Researcher: Which surface does the nanobody cover on this bacterial heavy metal-associated domain protein? Here are the sequences.

Target: MKKVYKIEVDCANCANKIQDAVEKIEGVEAAKINFMLQKLTVTYAEGVDVKLKLDEIVKLAKKIEPDFVLN

Starting nanobody: QVQLVESGGGSVQAGGSLRLSCAASGSIDSNWAFGWFRQAPGKEREGVAALNPGRGKTYYADSVKGRFTVSLDNAKNTVYLQMNSLKPEDTALYYCAAWLSVRGGEGDGEEIVYWGQGTQVTVSA

The predicted pose of the binder on its target:
């Protein structure tokens, strides 16, 4: 399942670090941040609780960049 | 729908300047963001600069920071890209783009970007 989220990230390098970390989360098959569009696209594995997994993603992203926001 | 028309491309020597314009028409408001993208021969299209009027923010690729400035004339619905200190590496087809930058969450897996036809920028050594 693929979902697109509106995000806020101010630094291209920060966006790349978040993308790389999120790709490694169990239950995440792919993740891409489009820095210019300020969008995060996540492809979830089958059977994943998307809401619970999204909370995990946001927490990880904020650890990397405290100013990260998911809207 | 949104239509985008670029202009201002051309040939310039390294170190020179150009200003690209993108006239936007259609239903445009503060929920829309705009950007400039470029594609050199044999390379993938890459983002250059973006402007989000609703957030009051601009974003730049690291390769153009300090040299390029994106701006919007709300009265004319025209987005500009001021390109200074141009380098041969900046040679590309430059595209204007527009998309919805809604503050609320989006979860349906679709992203729609409207593109112009592009304008060529050639920077000679």

Modeller: It covers a lysine-rich stretch of target strand around Lys6, the following loop with Glu8 and Asp10, and a hydrophobic helical patch of Phe35, Met36 and Leu37, which leads into Gln38 and Lys39. Numbering is sequential along each chain, not by an antibody scheme. All structures and outcomes here are computed, with no experimental check. Each variant is compared with the reference, the best design so far.

Researcher: What does G107E do? This CDR3 glycine only grazes the target's Lys3 and Val4.

Modeller: Predicted affinity is essentially unchanged. The glutamate brushes the target's Lys2 and Lys3 without forming a salt bridge, so merely bringing an opposite charge nearby seems insufficient.

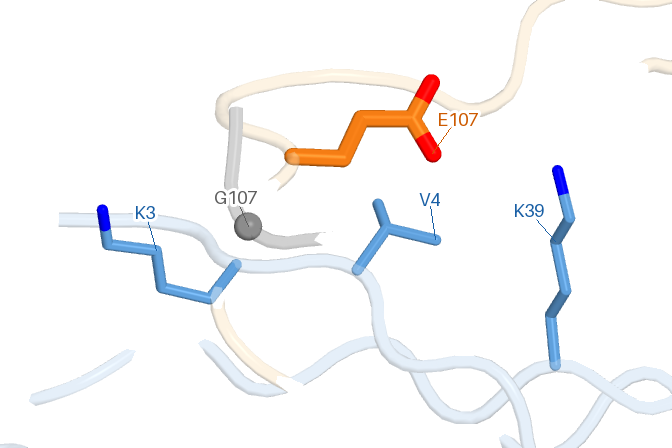
G107E, with the old side chain in gray, the new one in orange, and target residues Lys3, Val4 and Lys39 in blue. In every panel, a dashed line is a polar contact in that particular model; the text follows the consensus of the predictions, so the two can differ.

Researcher: And E110D, shortening a CDR3 glutamate that lightly touches the target's Val4?

Modeller: It ranks level with the reference. The aspartate forms a salt bridge with the target's Lys2, and the binder's Glu106 and Gly107 gain contacts along that strand. Those additions bring no evident benefit.

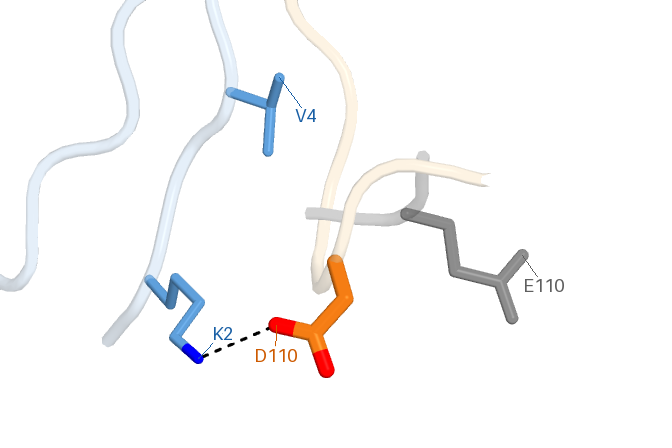
E110D with target residues Lys2 and Val4.

Researcher: V102L enlarges a CDR3 side chain that just reaches the target's Lys6.

Modeller: The model sees no real difference. Leucine rests against the target's Val4 and Lys39, while the binder's Gly105 and Gly107 gain backbone hydrogen bonds to the strand. The contacts don't explain the flat result.

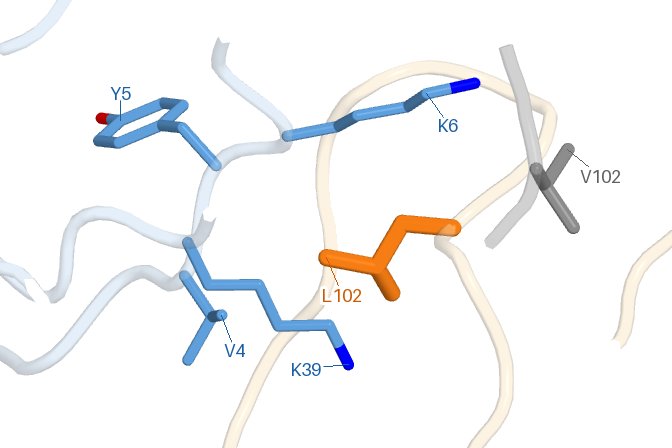
V102L with target residues Val4, Tyr5, Lys6 and Lys39.

Researcher: What about G109D, where the CDR3 glycine skims the target's Lys2 and Val4?

Modeller: There is neither a predicted gain nor a loss. The aspartate finds no lasting partner on the target.

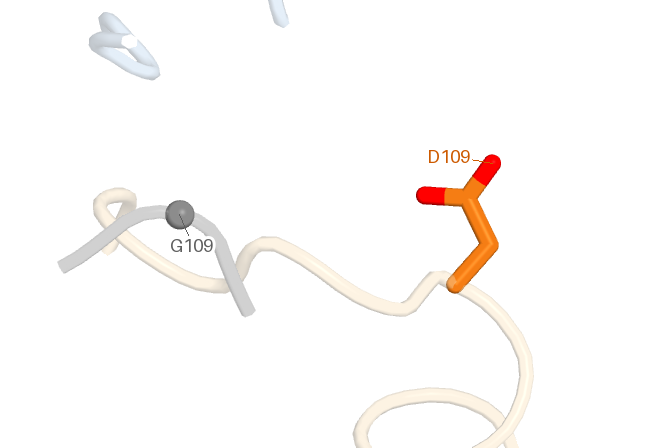
G109D, with the old binder overlaid on the new pose and no target residue near enough to draw.

Researcher: And the opposite charge at that glycine, G109R?

Modeller: Predicted affinity again holds steady. Arginine makes no stable contact either, which suggests that in this design the position is too loosely engaged for charge to matter.

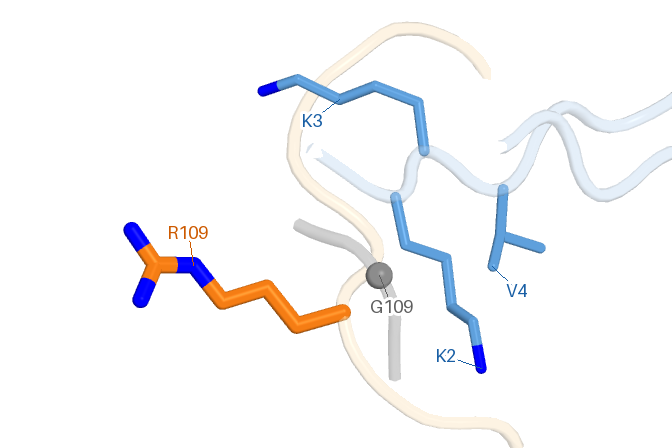
G109R with target residues Lys2, Lys3 and Val4.

Researcher: G107S puts a small polar residue at the glycine grazing the target's Lys3 and Val4.

Modeller: It is about as likely to bind as the reference, by the model. The serine backbone hydrogen-bonds to that of the target's Val4, and the binder's Gly105 and Glu106 pick up contacts too. The loop can apparently rearrange to little net effect.

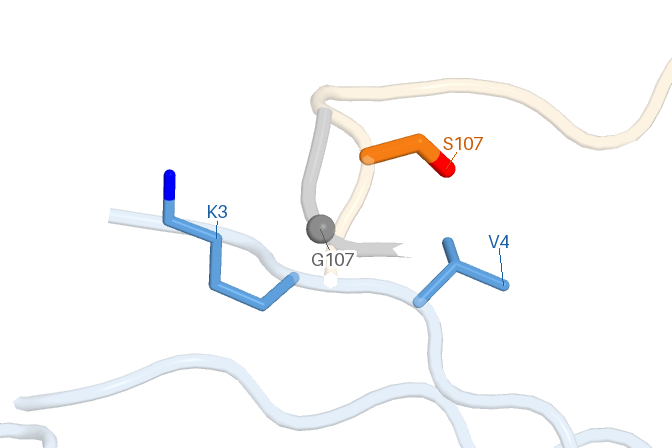
G107S with target residues Lys3 and Val4.

Researcher: In CDR2, Ala50 sits against the target's Met36. What happens with A50L?

Modeller: Predicted affinity falls sharply, and the model cannot place the binder reliably. The binder's Phe37, Ala50 and Trp99 normally surround that methionine, so leucine probably takes up space it needs.

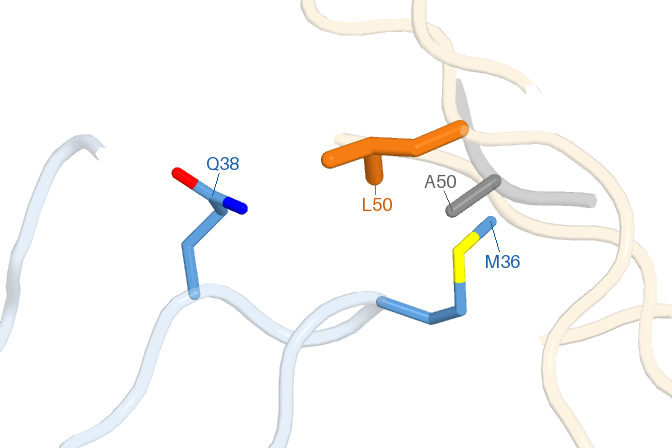
A50L with target residues Met36 and Gln38.

Researcher: R55G removes a CDR2 arginine that lies against the target's Lys6 and Glu8 and hydrogen-bonds to its Ile7 backbone.

Modeller: The ranking hardly moves, although glycine keeps no steady contact. The arginine's positive charge is close to that of the target's Lys6, so relief from repulsion may offset the lost interactions.

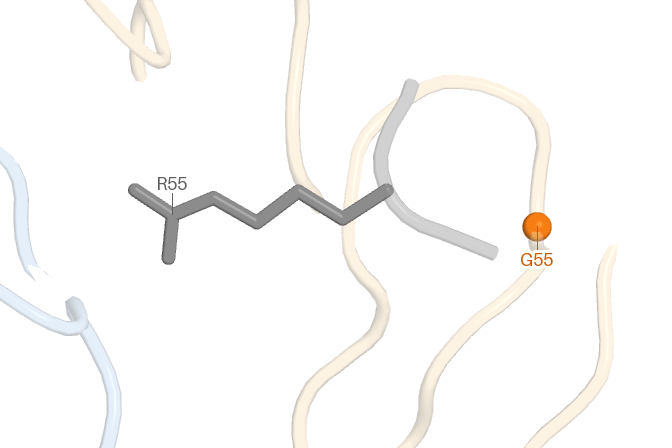
R55G, with the old binder overlaid on the new pose and no target residue near enough to draw.

Researcher: E111Y replaces a CDR3 glutamate that touches the target's Leu37 and forms a salt bridge with its Lys39.

Modeller: That gives a large predicted gain and becomes the reference. Tyrosine lies against the target's Val4, Leu37 and Lys39 and hydrogen-bonds to the backbone of Leu37 and Gln38. The binder's Gly107 and Gly109 gain backbone bonds to the target's Val4, and its Arg55 bonds to the target's Gln38. A ring with a polar tip likely suits this mix of hydrophobic surface and exposed backbone better than a charge does.

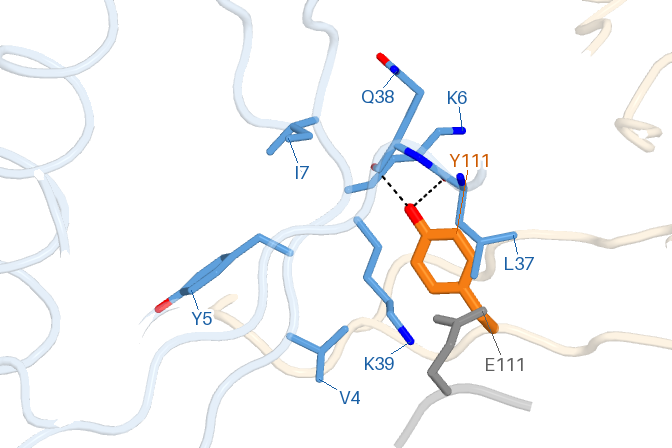
E111Y with target residues including Val4, Leu37, Gln38 and Lys39.

Researcher: Ser101 in CDR3 rests against the target's Lys6. How does S101E fare?

Modeller: It ranks far worse. Glutamate does form a salt bridge with that lysine, but the binder's Gly109 loses its bond to the target's Val4, and Tyr111 its bond to the target's Gln38. The longer, charged side chain may pull CDR3 out of position.

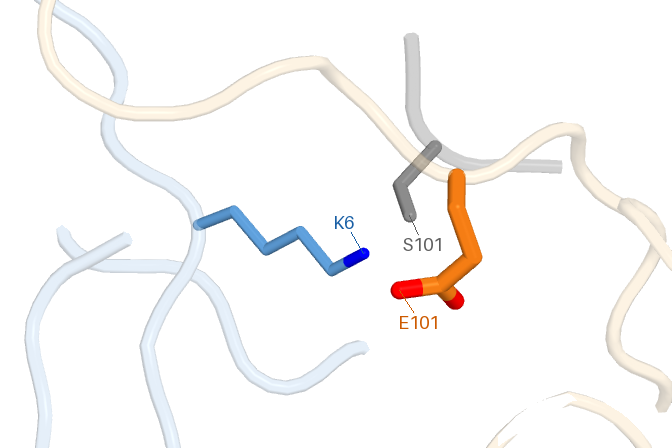
S101E with target residue Lys6.

Researcher: What of A50W, putting an aromatic ring where alanine meets the target's Met36?

Modeller: The predicted loss is large, with no dependable binding arrangement. Leucine and tryptophan are both hydrophobic and both bigger than alanine, so lack of room is the likely problem.

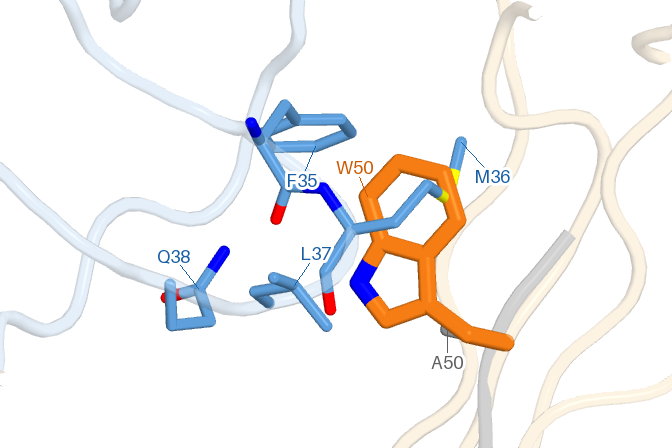
The A50W variant overlaid on the earlier pose, with target residues Phe35, Met36, Leu37 and Gln38.

Researcher: Gly107 now shares a backbone hydrogen bond with the target's Val4. What does G107D do?

Modeller: The variant is much less likely to bind, by the model. Aspartate pairs with the target's Lys3, and the binder's Val113 reaches the target's Leu37. However, positions 107 and 109 lose their backbone bonds to the target's Val4, and Tyr111 its bond to the target's Gln38. As with S101E, a salt bridge seems to come at the expense of the loop's fit.

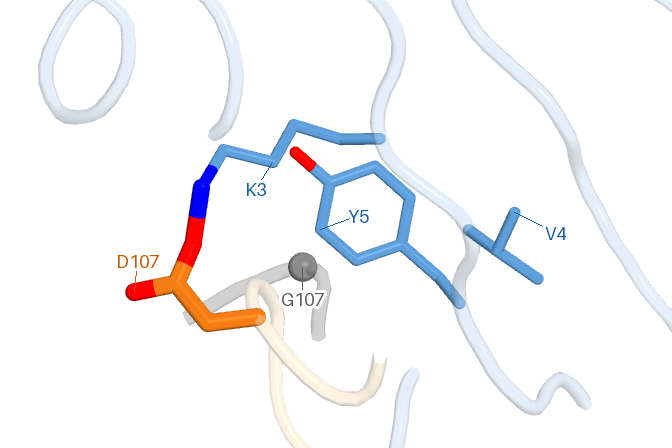
G107D with target residues Lys3, Val4 and Tyr5.

Researcher: Y59G removes a CDR2 ring that leans on the target's Phe35 and Gln38.

Modeller: Predicted affinity drops steeply, and the binder's placement becomes uncertain. Glycine cannot cover that surface, and its flexibility may also loosen CDR2.

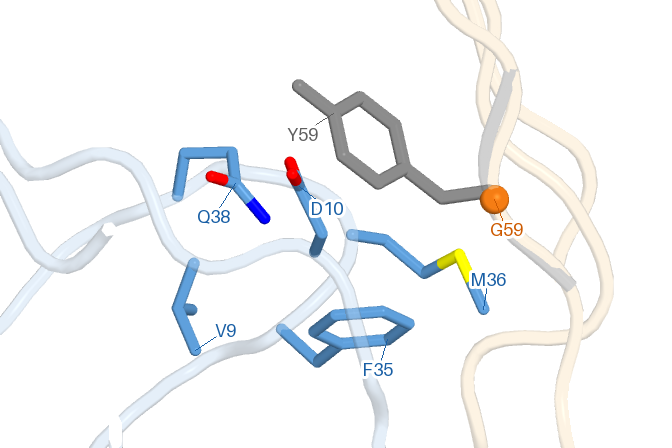
The Y59G variant overlaid on the earlier pose, with target residues including Phe35, Met36 and Gln38.

Researcher: And G109V, at a glycine that now bonds to the backbone of the target's Val4?

Modeller: Predicted affinity rises, making this the reference. Valine keeps that bond and adds contact with the target's Val4 and Tyr5. The binder's Asp108 meets the target's Lys3, although Ser101 and Gly107 give up contacts. Valine favors an extended backbone, which plausibly suits pairing with a strand. The charged variants here lacked Tyr111, so they are not a direct comparison.

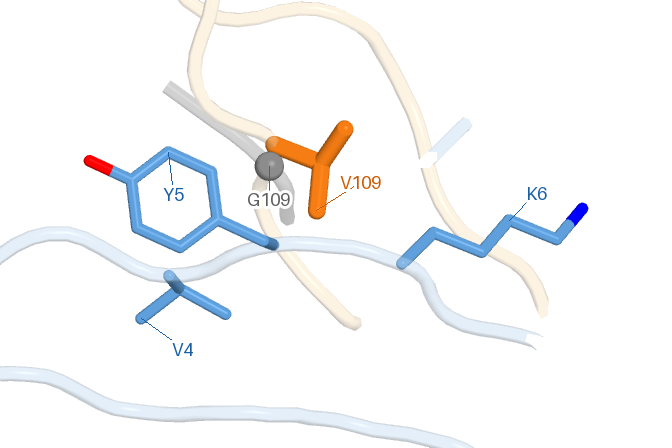
G109V with target residues Val4, Tyr5 and Lys6.

Researcher: Lys57 in CDR2 forms a salt bridge with the target's Asp10. What about K57R?

Modeller: It ranks much like the reference. Arginine preserves the bridge, while the binder's Arg55 trades the target's Gln38 for a salt bridge with Glu8. Either positive side chain appears to serve.

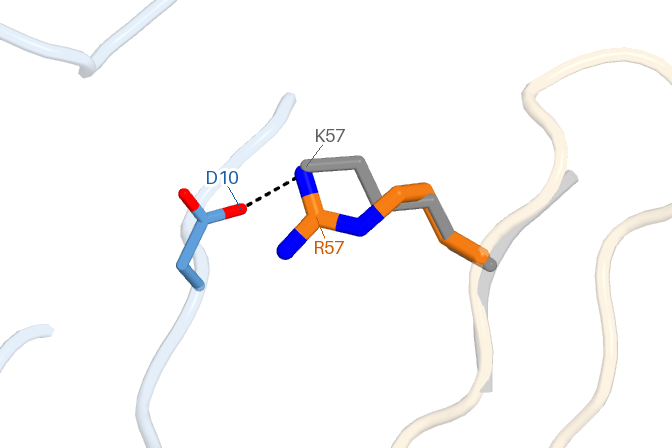
K57R with target residue Asp10.

Researcher: Y111R replaces the tyrosine that touches the target's Val4, Leu37 and Lys39 and bonds to the backbone of Leu37 and Gln38.

Modeller: A large predicted loss follows, and no trustworthy pose emerges. Arginine lacks the aromatic ring and would bring positive charge near the target's Lys39, which may explain why it is poorly tolerated where glutamate still allows a pose.

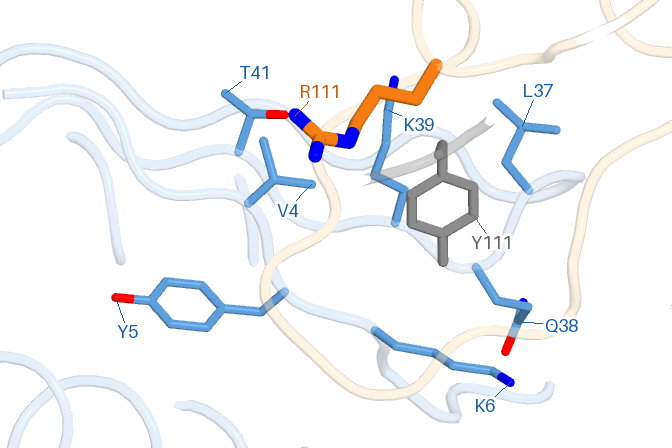
The Y111R variant overlaid on the earlier pose, with target residues including Val4, Leu37, Gln38 and Lys39.

Researcher: In the current reference, Gly107 has no steady target contact. What does G107N do?

Modeller: It ranks better and is carried forward. Asparagine nestles against the target's Tyr5 and Leu54, and the binder's Asp108 also reaches that tyrosine. With Val109 holding the strand, position 107 may be free to cover new surface. Glutamate, serine and aspartate appear only in earlier backgrounds, so the gain cannot be assigned to the amide alone.

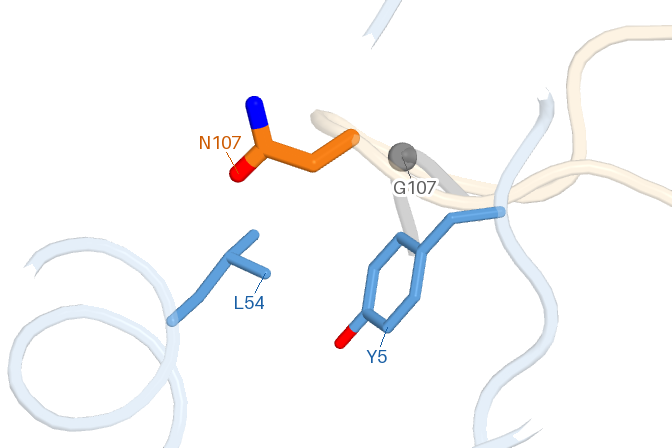
G107N with target residues Tyr5 and Leu54.

Researcher: Which design is best overall?

Modeller: The one combining E111Y, G109V and G107N. Its predicted affinity is far above the start's, and its modelled interface is confident.

Final nanobody: QVQLVESGGGSVQAGGSLRLSCAASGSIDSNWAFGWFRQAPGKEREGVAALNPGRGKTYYADSVKGRFTVSLDNAKNTVYLQMNSLKPEDTALYYCAAWLSVRGGENDVEYIVYWGQGTQVTVSA

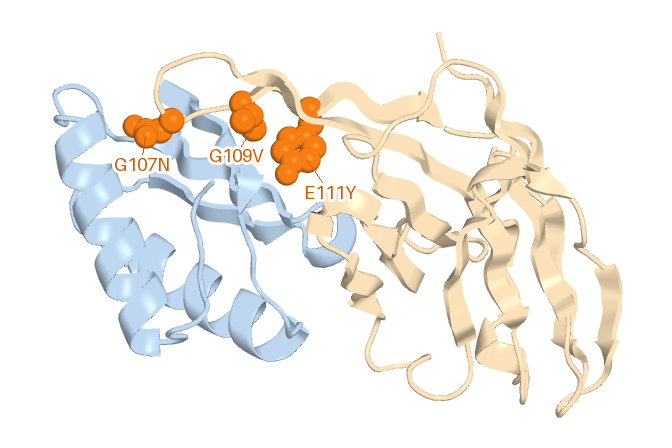
The final complex, with the target in pale blue, the binder in pale orange and the changed side chains as orange spheres.

Researcher: So what does this target want from a binder?

Modeller: The predictions favor a snug seat for the target's Met36, formed by the binder's Phe37, Trp99 and a small residue at 50, with the Tyr59 ring covering the target's Phe35 and Gln38. At binder position 111 they favor tyrosine, which combines hydrophobic contact with hydrogen bonds to the target's backbone. Along the target's strand, they favor valine at binder position 109 and, with it, asparagine at 107 reaching the target's Tyr5 and Leu54. Lysine or arginine at binder position 57 suits the target's Asp10, while the binder's Arg55 looks dispensable, at least in the starting design.

They disfavor bulk at binder position 50, glycine at 59 and arginine at 111. Adding acidic residues just to match the target's lysines brings no predicted gain, and at 101 and 107 it carries a large predicted loss when CDR3's hydrogen bonds to the target's backbone give way.